Client: A target lysine sits on a helix between tyrosines, a positive charge in aromatic surroundings. The protein is a YfiR family member from Fulvivirga, possibly just one domain.

The target sequence is MNRRCKYVLAFTILLLAQHHVRAQESSYNELQAIYIYNFAKYTSWPQQFDTFTIAIFDDAEMHKVISQKLADKTIKGKPIDVKLIYSVTEADGHQLIYLNNKHSRTLTEVLNNYRQQNILIVTENDLIKKGAMISFLVIGNKLRFKINPAALKDKELTASEGLLSLALN

The starting nanobody is QVQLVESGGGLVQPGGSLRLSCVASGFTISDYDMNWFRQAPGKEREFVAGVLQFGGEIYYADSVKGRFTVSRDDAKNTVYLQMNSLKPEDTGVYYCKRDGNFETGDLWGQGTQVTVSS

Consultant: Numbering runs sequentially along each chain, so that lysine is K41. All structures and binding effects here are computed, not measured, and may be mistaken.

Client: The first trial makes binder edits Y59->Q and D99->E. In CDR2, Y59 rests against target K76; in CDR3, D99 hydrogen-bonds to target Y37 and forms a salt bridge with K41.

Consultant: The pair scores below the start, which remains the current lead. No reliable pose emerges. Glutamate may overreach despite keeping the charge, or the lost ring may matter.

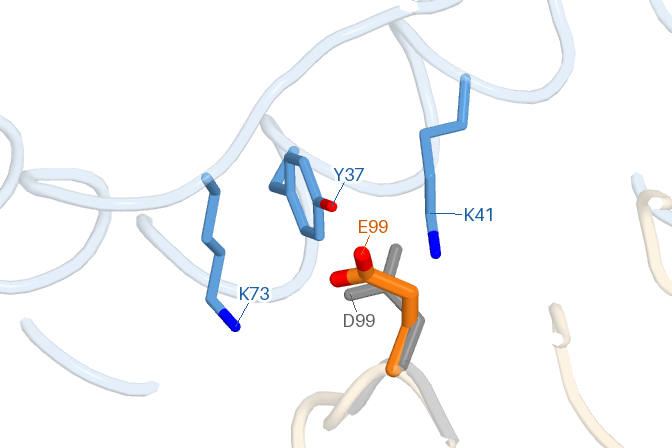
D99->E laid onto the earlier pose near Y37, K41 and K73, with the old side chain gray, the new one orange and target residues blue. Dashes in these pictures mark polar contacts in a single prediction; the text follows the consensus of the predictions, so the two can differ.

Client: What about N101->T with F102->G in CDR3? N101 grazes target I34 and N38, while F102 nestles against Y35, N38 and L166.

Consultant: Predicted affinity decreases sharply, and the placement is uncertain. Glycine probably leaves a greasy surface uncovered and loosens the loop, though threonine could contribute.

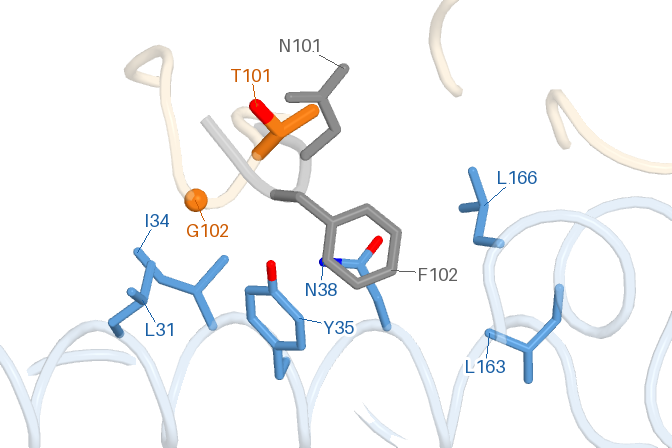
F102->G and N101->T on the earlier pose, near target I34, Y35, N38 and L166.

Client: And N101->K with F102->L, at that same target patch?

Consultant: This ranks far lower, without a dependable pose. Leucine is hydrophobic but lacks a flat ring, and the added lysine faces an already lysine-rich site. Either could be responsible.

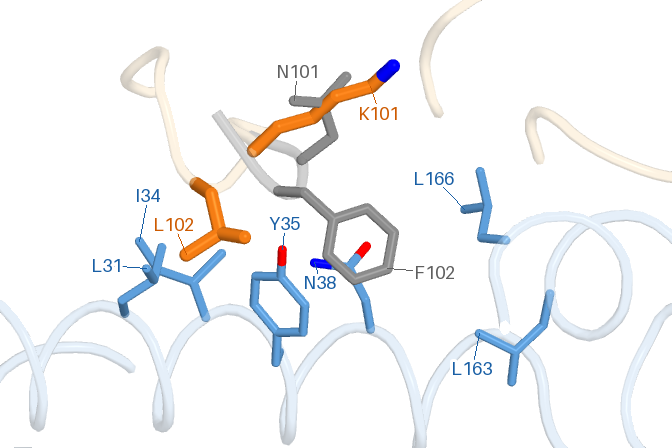
F102->L and N101->K on the earlier pose, near target I34, Y35, N38 and L166.

Client: Take F102->Q alone, replacing the ring against target Y35, N38 and L166.

Consultant: It is predicted to bind much more weakly, with no trustworthy pose. This isolates position 102, where a polar amide seems a poor substitute for a nonpolar ring.

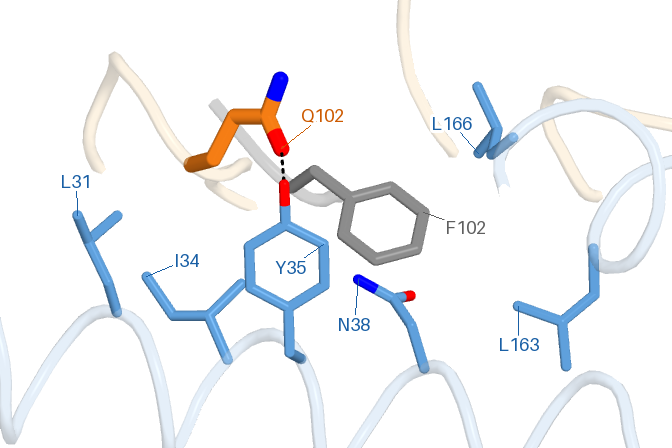
F102->Q near target Y35, N38, L163 and L166.

Client: In CDR2, Q53 only brushes target Y42. What does Q53->K do?

Consultant: It scores above the start and becomes the current lead. K53 still only brushes Y42, so its own contacts don't explain the gain. Elsewhere, binder D33 settles against target Y42, F54 against L163 and D99 against Y37, suggesting a subtle reseating.

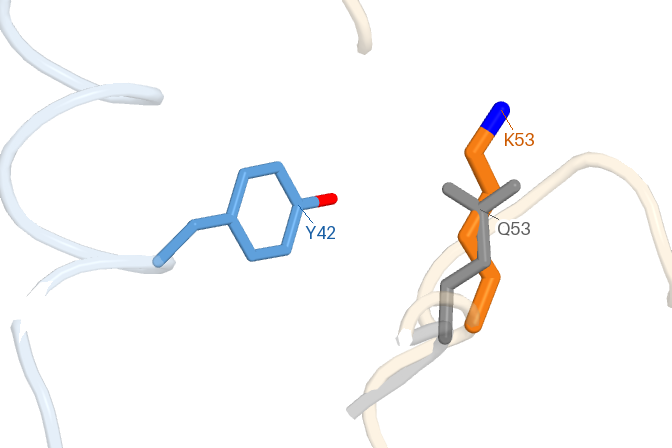
Q53->K beside target Y42.

Client: From there, K53->L with F102->G? The lysine skims target Y42, and the ring now lies on Y35 and N38.

Consultant: The variant falls far below the current lead and cannot be placed confidently. Losing F102 is the likelier cause, given the earlier trials, but K53 disappears too.

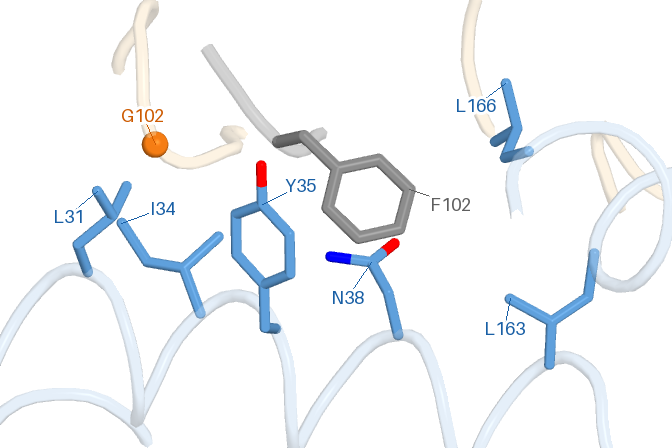
F102->G on the earlier pose, near target Y35, N38, L163 and L166.

Client: Next come G100->Q and T104->V in CDR3. G100 makes glancing contact with target Y37, N38, K41 and K73; T104 has no lasting contact.

Consultant: Predicted affinity increases greatly, making this the current lead, with K53 retained. Q100 lies against target I34, Y37 and K73 and makes a backbone hydrogen bond with K41. Binder N101 gains one with N38, and F102 adds F39 and Y42, although F54 loses L163 and D99 loses a salt bridge to K73. Glutamine plausibly fills space that glycine leaves empty. V104 makes no steady contact but might shape the loop, so the credit belongs to the pair.

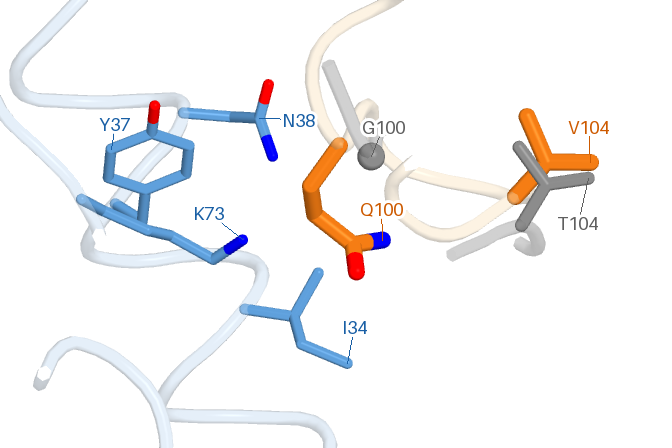
G100->Q and T104->V, with target I34, Y37, N38 and K73.

Client: How about D33->E with D99->M? Both aspartates pair with target K41. D33, in CDR1, also hydrogen-bonds to and leans on Y42, as D99 does with Y37.

Consultant: Together they are predicted to destabilize the complex severely, and the pose is unresolved. One charge vanishes and the other gains reach, probably upsetting a close fit around K41.

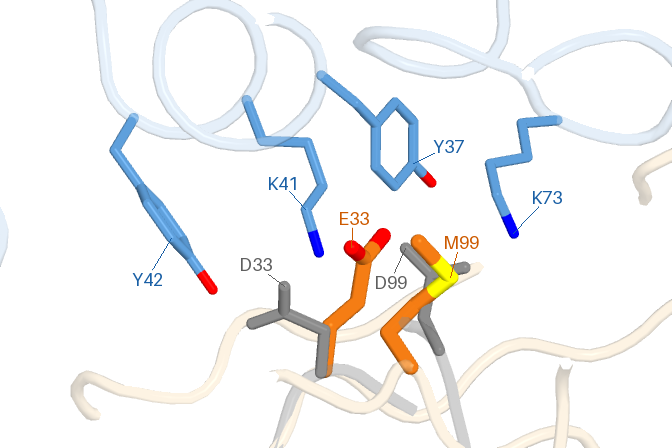
D33->E and D99->M on the earlier pose, around target Y37, K41 and Y42.

Client: CDR3's D106 forms a salt bridge with target K73 but sits near the like-charged D72. What happens with D106->R?

Consultant: It ranks much lower. The relationships reverse, with arginine pairing with D72 and facing K73's positive charge. K73 appears the more valuable partner, perhaps because binder K97 already puts positive charge nearby.

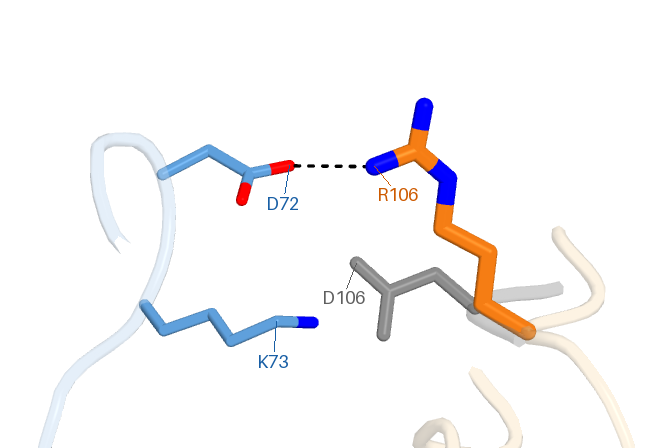
D106->R beside target D72 and K73.

Client: Suppose D106->Q, at that same charged pair, comes with F54->T. In CDR2, F54 covers target Y42, G162 and L166.

Consultant: Predicted affinity decreases. Q106 hydrogen-bonds to both D72 and K73, while T54 has no persistent contact. The new bonds apparently cannot repay the combined loss of a ring and a salt bridge.

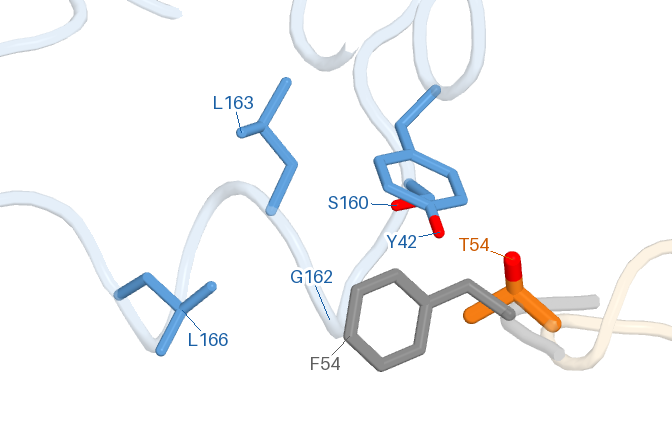
F54->T near target Y42, G162 and L166.

Client: And Q100->L with F102->S? Q100 touches target I34, Y37, K73 and K41. F102 now occupies a pocket of Y35, N38, F39, Y42, F145, L163 and L166.

Consultant: That scores well below the current lead, by a large margin. L100 keeps I34, Y37 and K73 but loses the backbone bond to K41, and N101 loses its bond to N38. S102 retains only Y35, so the emptied pocket is the likely main cost.

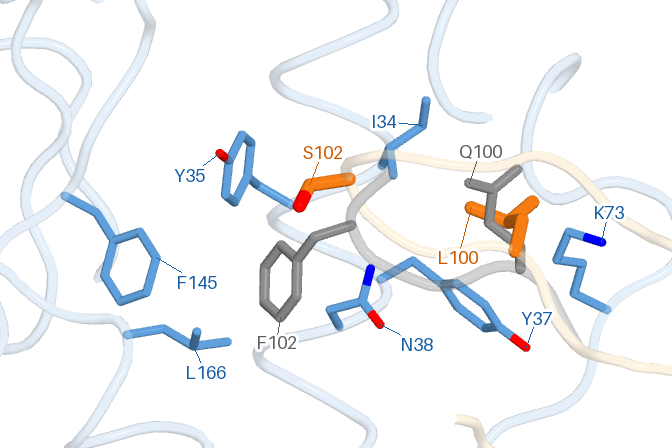
F102->S and Q100->L among target I34, Y35, Y37, N38, K73 and F145.

Client: F54->Y with F102->Y adds a hydroxyl to each ring, one on target Y42, G162 and L166, the other in that pocket.

Consultant: The variant is predicted to bind far more weakly and has no convincing pose. A hydroxyl needs room and a hydrogen-bond partner, which one or both spots may lack.

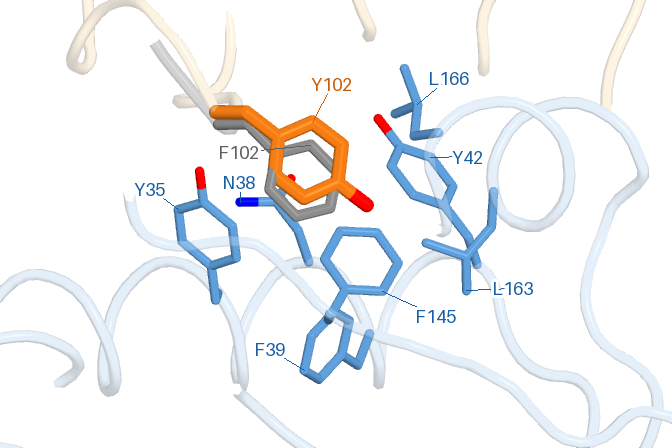
F102->Y on the earlier pose, among target Y35, F39, Y42, F145 and L163.

Client: Consider D33->F with F54->T. D33 engages target K41 and Y42, and F54 covers Y42, G162 and L166.

Consultant: The ranking is far lower, and the binder's position is unclear. Phenylalanine cannot supply a salt bridge, and threonine is probably too small to replace F54's ring.

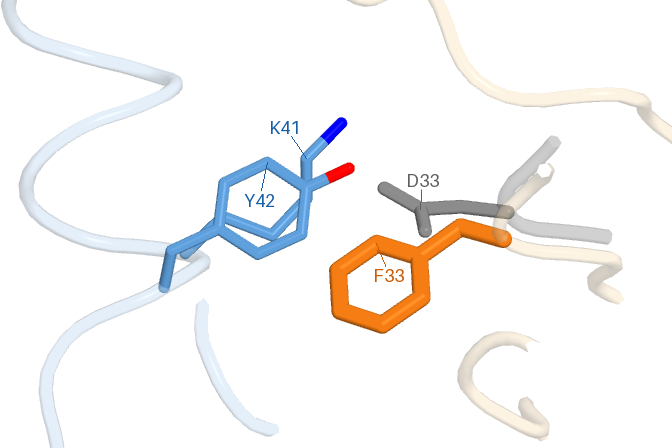
D33->F beside target K41 and Y42.

Client: What of E57->L with Y59->T in CDR2? E57 forms a salt bridge with target K76, on which Y59 rests.

Consultant: Predicted affinity decreases steeply, leaving no credible pose. K76 presumably loses both a countercharge and a surface for its long side chain; their shares are unknown.

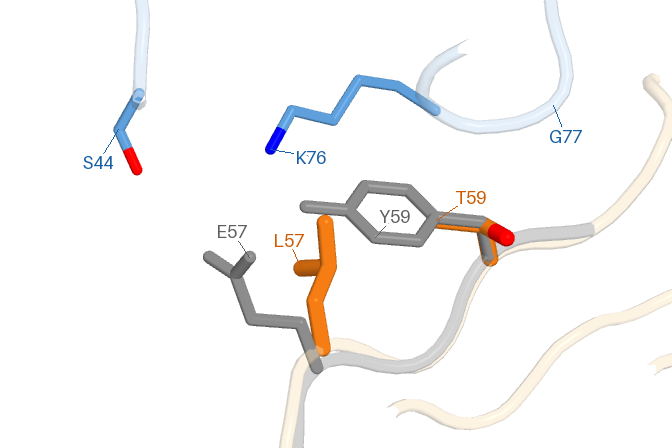
Y59->T and E57->L on the earlier pose, near target S44, K76 and G77.

Client: And F54->W with Y59->R, changing the ring on target Y42, G162 and L166 and the one on K76?

Consultant: They are predicted to destabilize the complex greatly, again with no settled pose. Tryptophan may be too bulky, and arginine may repel K76.

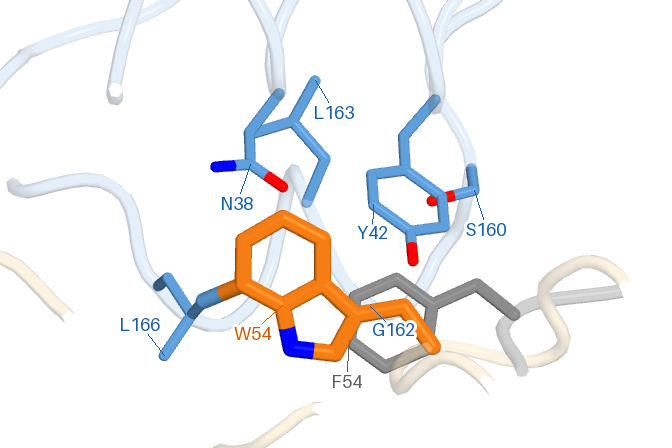
F54->W near target Y42, G162, L163 and L166.

Client: What does D99->L do alone? The aspartate holds target Y37 and pairs with K41.

Consultant: It scores far below the current lead. Leucine only grazes those residues, and F102 slips from F145 and L163. Binder K97 trades its closeness to K73 for a hydrogen bond to D72's backbone, apparently poor compensation. D99's polar contacts seem to help seat the whole loop.

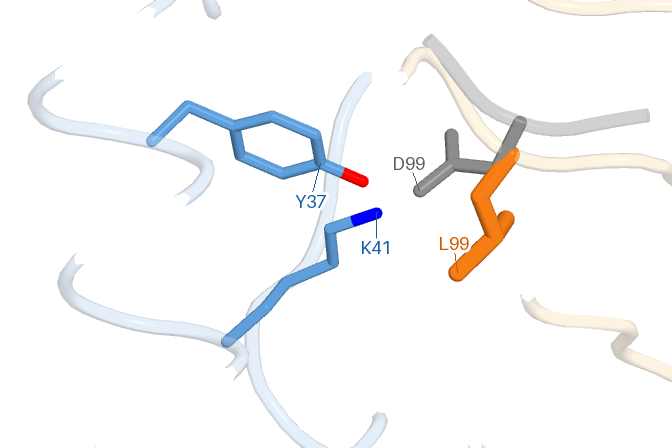
D99->L beside target Y37 and K41.

Client: Which design ranks highest overall?

Consultant: The one carrying Q53->K, G100->Q and T104->V, which ranks far above the start and has a confidently predicted interface.

Its sequence is QVQLVESGGGLVQPGGSLRLSCVASGFTISDYDMNWFRQAPGKEREFVAGVLKFGGEIYYADSVKGRFTVSRDDAKNTVYLQMNSLKPEDTGVYYCKRDQNFEVGDLWGQGTQVTVSS

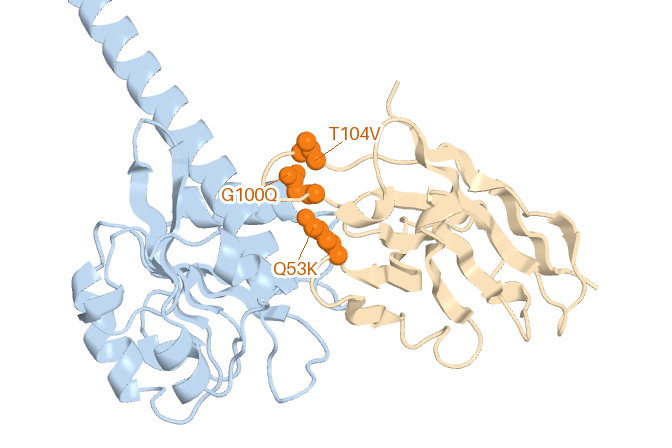
The final complex, with the target pale blue, the binder pale orange and side chains differing from the start as orange spheres.

Client: So what does this target want from a binder?

Consultant: The predictions favor phenylalanine at binder position 102 for the hydrophobic pocket, and short acids at 33 and 99 around target K41, Y42 and Y37. They favor an acid at 106 facing K73, glutamine at 100 together with valine at 104, and lysine at 53. Phenylalanine at 54 beside L166 and the E57 and Y59 pair at K76 also look worth keeping, though that evidence, as for D33, comes from combined edits. Framework F47 against target T74 and G77, and D62 paired with K78, round out the interface but are untested. The predictions argue against shrinking the rings or making them polar, removing the acids that meet target lysines, and placing arginine beside those lysines.